# Maturing a minibinder against the glycine cleavage system H protein

The target is the glycine cleavage system H protein from Bdellovibrionales.

Target sequence: MSKSLVPDELYYSAHHEWALVDENLVTVGLTGYGLHQLGEVLYLDFPEEGKNVNREGFFLSIESTKMTHDMVSPVRGTIIEVNQALLENPGILNDDPFNQGWIVKIEMDDEKDLASLMRASAYRTLIGVRAERPEPAALEPVAAPKSLGAFADDDEDEDDMDEDDE

Starting minibinder sequence: GPPPEEDDPNYVTVRILIIEEDPSGRQRELEPDRTVRVPREEVEENPELYRGPLLPLGTERRGDEVYIIRVQLYVLPPQ

Here is the predicted structure of the unmutated complex.
């Protein structure tokens, strides 16, 4: 899946989540960009259905080949469904993040939480801040022999990093 | 698409601060003085993004070391 795909109909968080909103029903997943940072997903530690979550509240851990990622909720509400297919085949997240790779469905308490989310154009602006990054030699010199040109450690990705440290 | 004219009132100038943190926790700014022209409507519809919160963008591996990349985006006043 291309890391740069940003479907227009979704909402997006700064934590690289997408949200499909239908009235109070919010379907949540990870963007292609977020999954590229994360690498190949190995396991999801799902919450119980019925769990209450706050906006920015932790609810799910994802283990990948590169790191463990803690998901936070884009909205306050109640988790009413988890994607059971991801228990059997977590690689669906990497293969089809915006369709079969949905993670949870949340019954949102207050639609005002959507004001904290981005639409597609703003999310493209965010993830594009380094899309034009040149080869490593054009960056500020820092141990030049070890400079890489991307964030994640996927060779096709412009992000070579495997973990956020903060 | 081509960048808009600098004086187009439908666009605002947004400062991009890209902050790299090395494994010891030391920080520096990458690509200083970076800006982008953003549609005014986008800024108005996404105030949380453009107020300059410190946001995670990702990590970058350089050899055996992992660097954390964060970003701030905020509107600059008209020039």
């Amino acid at each position: 899946m291309s890391k740069s795909l940003v479907p227009d109909e979704l909402y997006y968080s700064a934590h690289h989540e997408w949200a499909l909103v239908d009235e109070n029903l919010v379907t949540v997943g990870l963007t292609g960009y977020g999954l590229h940072q994360l690498g190949e997903v190995l396991y999801l530690d799902f919450p119980e259905e019925g769990k209450n979550v706050n906006r920015e509240g932790f609810f799910l851990s994802i283990e990948s080949t590169k790191m463990t990622h803690d998901m936070v909720s884009p909205v306050r509400g109640t988790i009413i469904e988890v994607n059971q297919a991801l228990l059997e085949n977590p690689g669906i997240l990497n293969d089809d993040p915006f369709n079969q790779g949905w993670i949870v469905k949340i019954e949102m308490d207050d639609e005002k939480d959507l004001a904290s989310l981005m639409r597609a154009s703003a999310y493209r602006t965010l993830i594009g801040v380094r899309a034009e990054r040149p080869e490593p030699a054009a960056l500020e010199p820092v141990a030049a022999p070890k400079s890489l040109g991307a964030f994640a450690d996927d060779d096709e990705d412009e992000d070579d990093m495997d973990e956020d440290d903060e | 698409g081509p960048p808009p004219e600098e004086d187009d009132p439908n666009y605002v100038t947004v400062r991009i601060l890209i902050i790299e943190e090395d494994p010891s926790g030391r920080q520096r700014e990458l690509e200083p003085d970076r800006t982008v022209r953003v549609p005014r409507e986008e800024v108005e519809e996404n105030p949380e993004l453009y107020r300059g919160p410190l946001l995670p963008l990702g990590t970058e591996r350089r050899g055996d070391e992992v660097y954390i990349i964060r970003v701030q985006l905020y509107v600059l006043p008209p020039q």

Every structure described here, and every stated effect on binding, comes from computational prediction and not from a laboratory measurement.

## 1. R40→K and P56→K

The first mutant carried two substitutions in the binder, R40→K in helix 1 and P56→K in strand 4. Predicted affinity rose clearly, and both changes were carried into the parent sequence. R40 had no lasting contact with the target, and neither did K40. P56 had made a backbone hydrogen bond to target H16, whereas K56 only grazed target A14 and H16. The binder also shifted slightly, and its I69 came to rest against target R130. That added contact may have contributed, but the pair was tested together, so neither substitution can be credited alone.

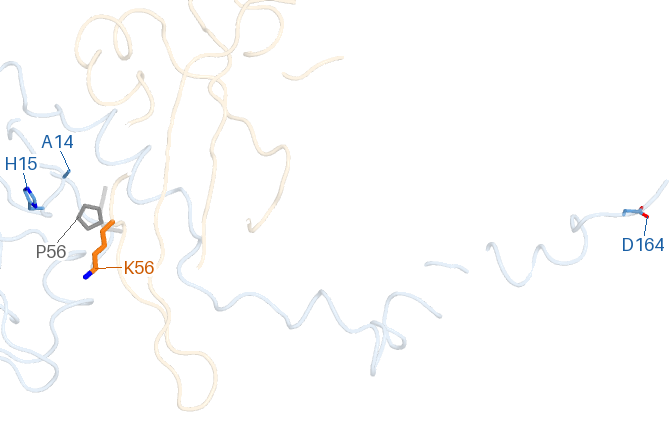
Close-up of P56→K, with the old side chain in gray, the new one in orange and target residues A14, H15 and D164 in blue. The close-ups each come from a single predicted structure, whose polar contacts are dashed; the discussion ignores those that don't recur across predictions.

## 2. L57→H

The next mutant had a single substitution, L57→H, in strand 4 of the binder. It was predicted to be strongly deleterious, so the parent sequence stayed as it was. In the parent, the backbone of L57 hydrogen-bonded to target H16, while its side chain lay against target Y33, L126, V129 and R130. The mutant's placement could not be predicted reliably, so the contacts of H57 are unknown. A likely reason is polarity: H is a poorer match than L for a largely greasy patch.

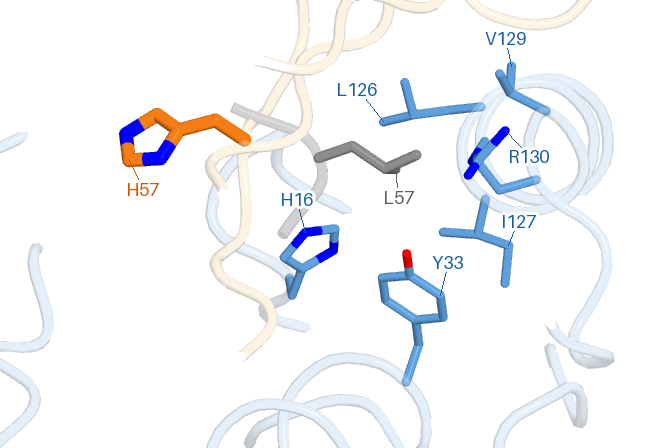
L57→H laid onto the earlier design's pose, near target residues H16, Y33, L126, I127, V129 and R130.

## 3. I16→L

Here the only substitution was I16→L, in strand 1 of the binder. The modelled interface improved clearly, and L16 joined the parent sequence. Both side chains packed against target V129, and the binder shifted a little in the new model. I and L are equally hydrophobic and differ only in where they branch, so a slightly better fit against V129 is a plausible reason, though the contacts themselves do not show one.

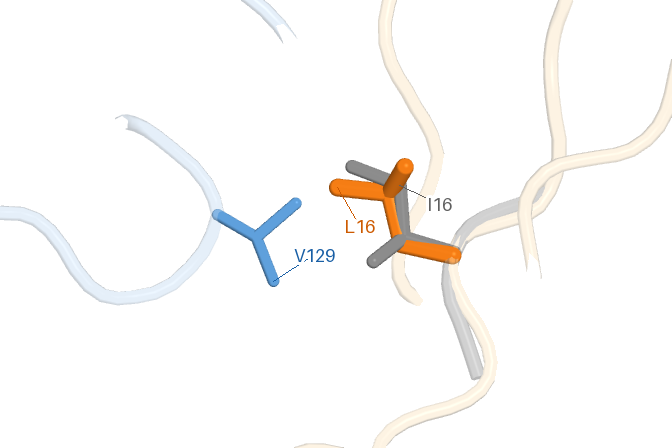
I16→L near target residue V129, with the old binder laid onto the new pose.

## 4. R62→M and I69→E

This mutant combined R62→M in strand 4 with I69→E in strand 5. The two together were predicted to destabilize the complex severely, and neither was kept. On paper the local changes looked favorable: R62 had sat near the like-charged target R130, M62 had no lasting contact, and E69 still touched R130 while adding a salt bridge to it. However, the binder shifted, and its N46 lost a side-chain hydrogen bond to the backbone of target R119. That loss may be part of the answer, but the contacts do not fully explain so large a drop.

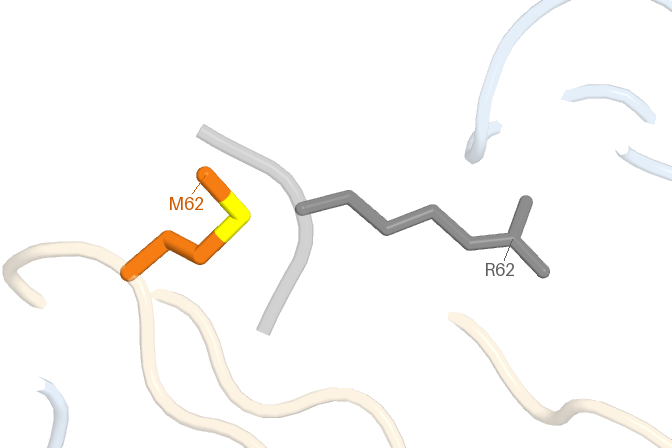
R62→M in the binder, with the old binder laid onto the new pose and no target residue close enough to be drawn.

## 5. N46→D

The substitution N46→D fell in a binder loop. Predicted affinity fell sharply, and N46 remained in the parent sequence. There, its side chain hydrogen-bonded to the backbone of target R119 and packed on target A122. With D46, no trustworthy placement emerged, so its contacts cannot be described. D is almost the same size as N but carries a negative charge where N has a neutral amide, which probably suited this spot less well.

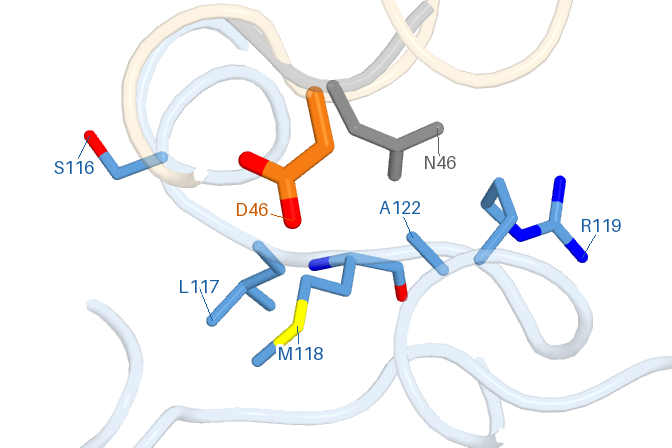
N46→D laid onto the earlier design's pose, near target residues S116, L117, M118, R119 and A122.

## 6. E31→R and P77→E

Two binder loop positions changed in this mutant, E31→R and P77→E. The combination was expected to hurt binding badly, and the parent sequence was retained. E31 had formed salt bridges with target R130 and R133, while P77 had no lasting contact with the target. The model gave no dependable pose for the mutant. Placing a positive R31 opposite two positive target residues would be expected to repel them, although P77→E was present too and its share is unknown.

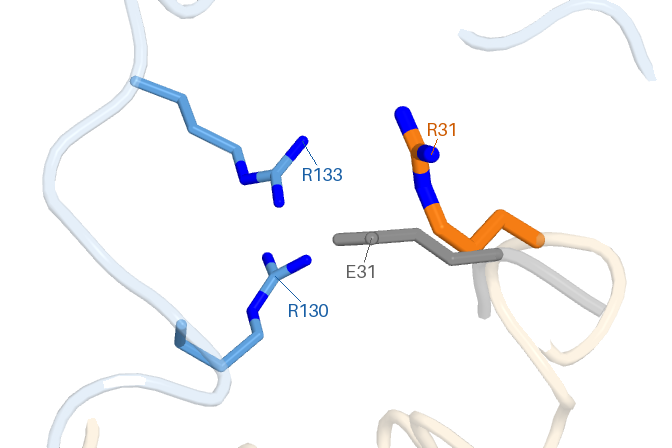
E31→R laid onto the earlier design's pose, near target residues R130 and R133.

## 7. G58→H

In this mutant, G58→H was the sole substitution, in strand 4 of the binder. The modelled interface deteriorated markedly, and G58 was kept. G58 had made only slight contact with target Q37. H58 gained far more, with a hydrogen bond to target Y33 and packing on Q37 and R130. Yet the binder shifted, and neighboring L57 lost its packing on R130. The bulkier side chain may have disturbed its surroundings by more than its own contacts repaid.

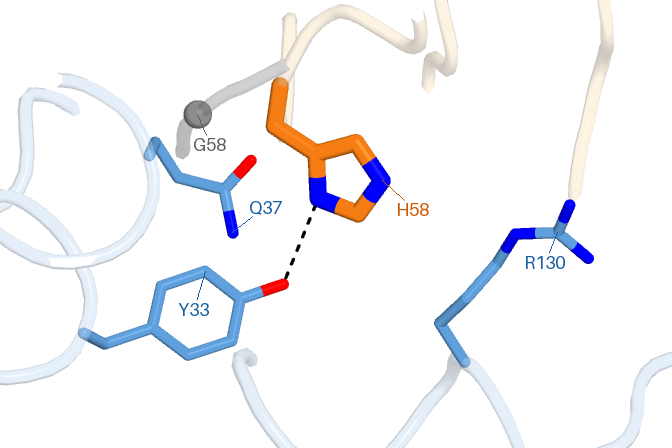
Close-up of G58→H near target residues Y33, Q37 and R130.

## 8. R26→K and G58→R

This mutant paired R26→K in strand 2 with G58→R in strand 4. It was predicted to be strongly deleterious, leaving the parent sequence unchanged. R26 had sat near the like-charged target K146, and K26 had no lasting contact. R58 made only glancing contact with target Q37, V129 and A131, and the binder adopted a different pose. As with H58, a large side chain in place of G is a plausible source of trouble, but this mutant does not separate it from R26→K.

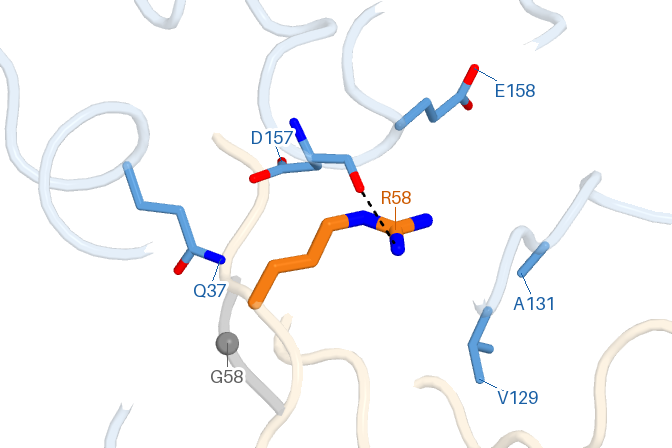
G58→R near target residues Q37, V129, A131, D157 and E158, with the old binder laid onto the new pose.

## 9. Q27→W and L57→W

The substitutions here were Q27→W in strand 2 and L57→W in strand 4. Together they were expected to weaken binding greatly, and the parent sequence kept Q27 and L57. Q27 had no lasting contact with the target, whereas L57 held its backbone hydrogen bond to target H16 and its packing on Y33, L126, V129 and R130. The mutant's pose was too uncertain to interpret. W is hydrophobic like L but much larger, so W57 may not have fitted the same space, though Q27→W could also have contributed.

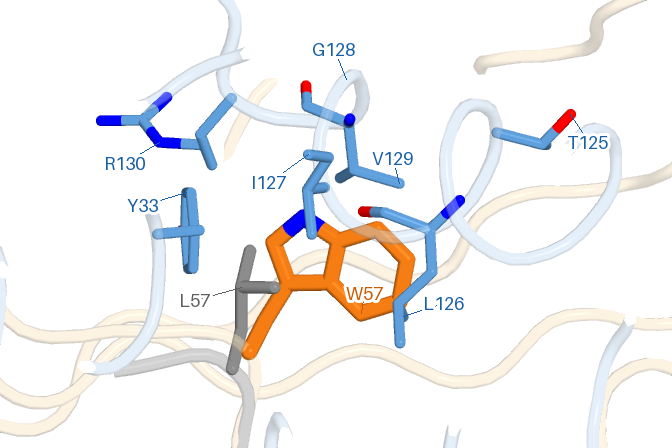
L57→W laid onto the earlier design's pose, near target residues Y33, T125, L126, I127, G128, V129 and R130.

## 10. E20→T

A single substitution, E20→T, was made in strand 1 of the binder. Predicted affinity dropped steeply, so E20 stayed. This residue had no lasting contact with the target, and the mutant yielded no pose worth reading in detail. The substitution exchanged a charged side chain for a smaller, neutral one, but nothing in the known contacts explains why that mattered so much.

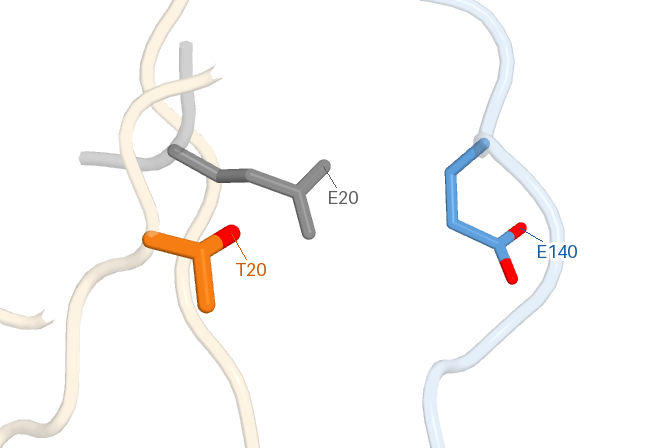
Close-up of E20→T near target residue E140.

## 11. E29→D

This mutant differed from the parent sequence only by E29→D, in strand 2 of the binder. It was predicted to destabilize the complex severely and was not carried forward. Neither E29 nor D29 had a lasting contact with the target, though the binder shifted. The charge was preserved and the side chain merely shortened, so the contacts leave this large effect unexplained.

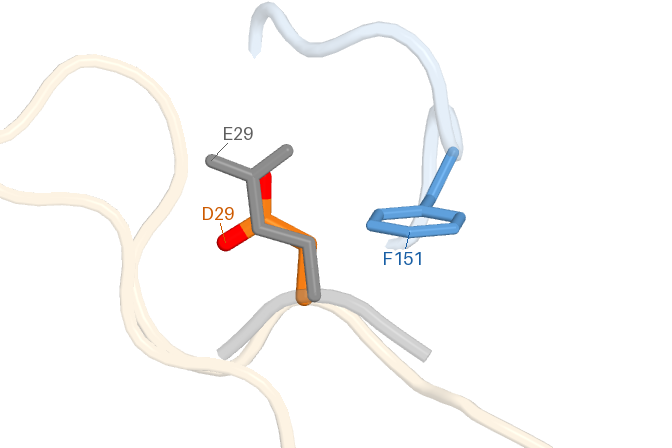
E29→D near target residue F151, with the old binder laid onto the new pose.

## 12. E31→M and E60→R

Here E31→M, in a loop, was combined with E60→R, in strand 4. The modelled interface deteriorated greatly, and both glutamates were retained. E31 had bridged target R130 and R133. E60 had also formed a salt bridge with R130, despite lying near the like-charged target E135. No reliable pose was obtained for the mutant. Both substitutions removed a negative charge facing R130, a probable cause of the loss, but their separate effects cannot be told apart.

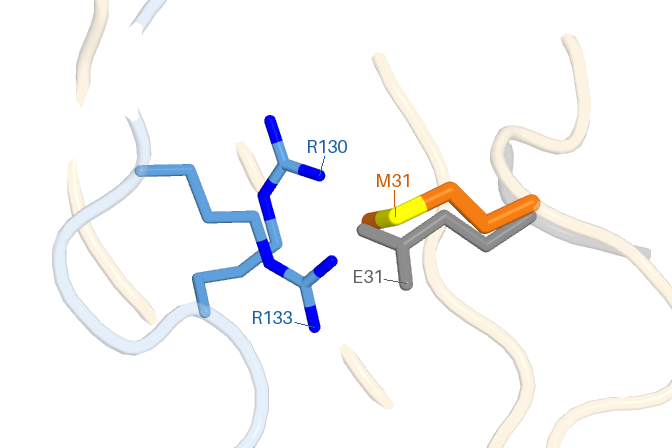
E31→M laid onto the earlier design's pose, near target residues R130 and R133.

## 13. L16→Y and K56→Q

Two positions altered earlier were changed again, with L16→Y in strand 1 and K56→Q in strand 4. The pair was predicted to be strongly deleterious, and L16 and K56 remained. Y16 kept the packing on target V129 and added a side-chain hydrogen bond to the backbone of target L126. Q56 still brushed target H16 but no longer reached A14. The binder took up a different pose. The larger, more polar Y may have fitted less well than L, but the result belongs to the pair.

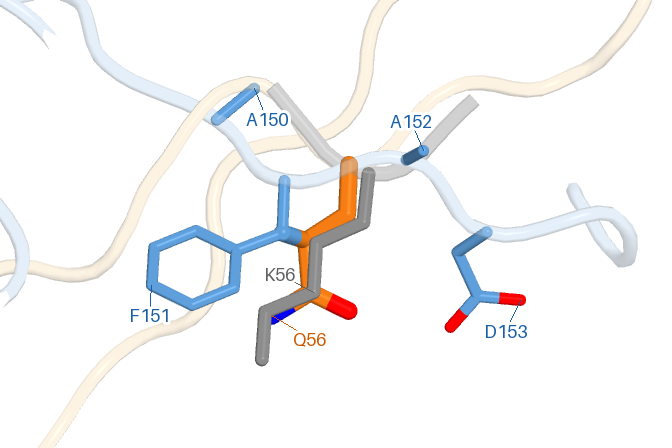
K56→Q near target residues A150, F151, A152 and D153, with the old binder laid onto the new pose.

## 14. L57→W and L73→M

This mutant joined L57→W in strand 4 to L73→M in strand 5. It was expected to hurt binding severely, and the parent sequence was unchanged. L57 had the broad contacts already described, and L73 packed on target V129. The model could not place the mutant with confidence. W57 had now fared badly with two different partners, which is consistent with its bulk being a problem, but it was never tested alone.

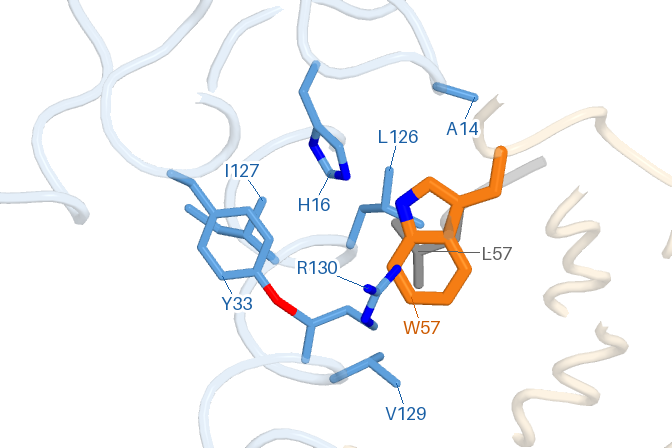
Close-up of L57→W near target residues A14, H16, Y33, L126, I127, V129 and R130.

## 15. L30→W

The substitution L30→W was made in a binder loop, beside E31. Predicted affinity fell heavily, and L30 was kept. L30 had only skimmed target R130, and the mutant gave no dependable pose from which to read new contacts. The much larger aromatic side chain may have been hard to accommodate here.

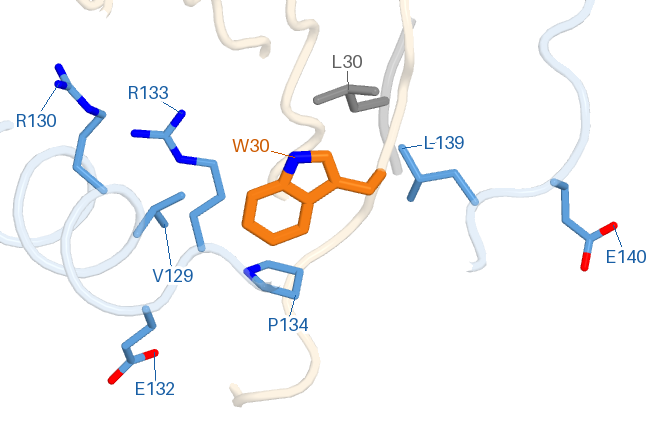
Close-up of L30→W near target residues V129, R130, E132, R133, P134, L139 and E140.

## The final design

The best design was the parent sequence carrying R40→K, P56→K and I16→L. Its predicted affinity was far better than that of the starting minibinder.

Final minibinder sequence: GPPPEEDDPNYVTVRLLIIEEDPSGRQRELEPDRTVRVPKEEVEENPELYRGPLLKLGTERRGDEVYIIRVQLYVLPPQ

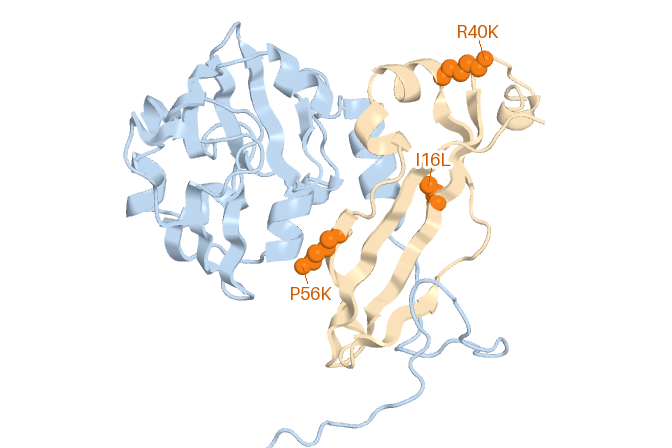
The whole final complex, with the target in pale blue, the binder in pale orange and the side chains that differ from the start as orange spheres.

## What this target wants from a binder

The predictions favored a hydrophobic center facing target V129. L16, I18, L57, V71 and L73 of the binder all packed there, and L57 also reached Y33, L126 and R130. At position 57, H was predicted to be harmful alone, and W in both pairs that contained it. At position 16, L was favored over I, while Y failed only alongside K56→Q.

Around that center, the target's positive charges called for acidic partners. E31 bridged R130 and R133, and E60 bridged R130. Replacing them with neutral or positive side chains coincided with large predicted losses, always in combined mutants. More negative charge was not automatically better, since I69→E failed together with R62→M despite its new salt bridge.

At the target's helical edge, N46 was favored over D for its link to the backbone of R119 and its packing on A122. Nearby, E42 hydrogen-bonded to S121 and T125, and L49 packed on M118 and A122; neither was varied.

Position 58 favored small G: H was harmful alone, and R in a pair. W at position 30 was also best avoided. E20 and E29 deserve caution, because changing either was predicted to be costly although neither had a lasting contact with the target. K56 was favored only as part of a pair with K40, so its own value remains open.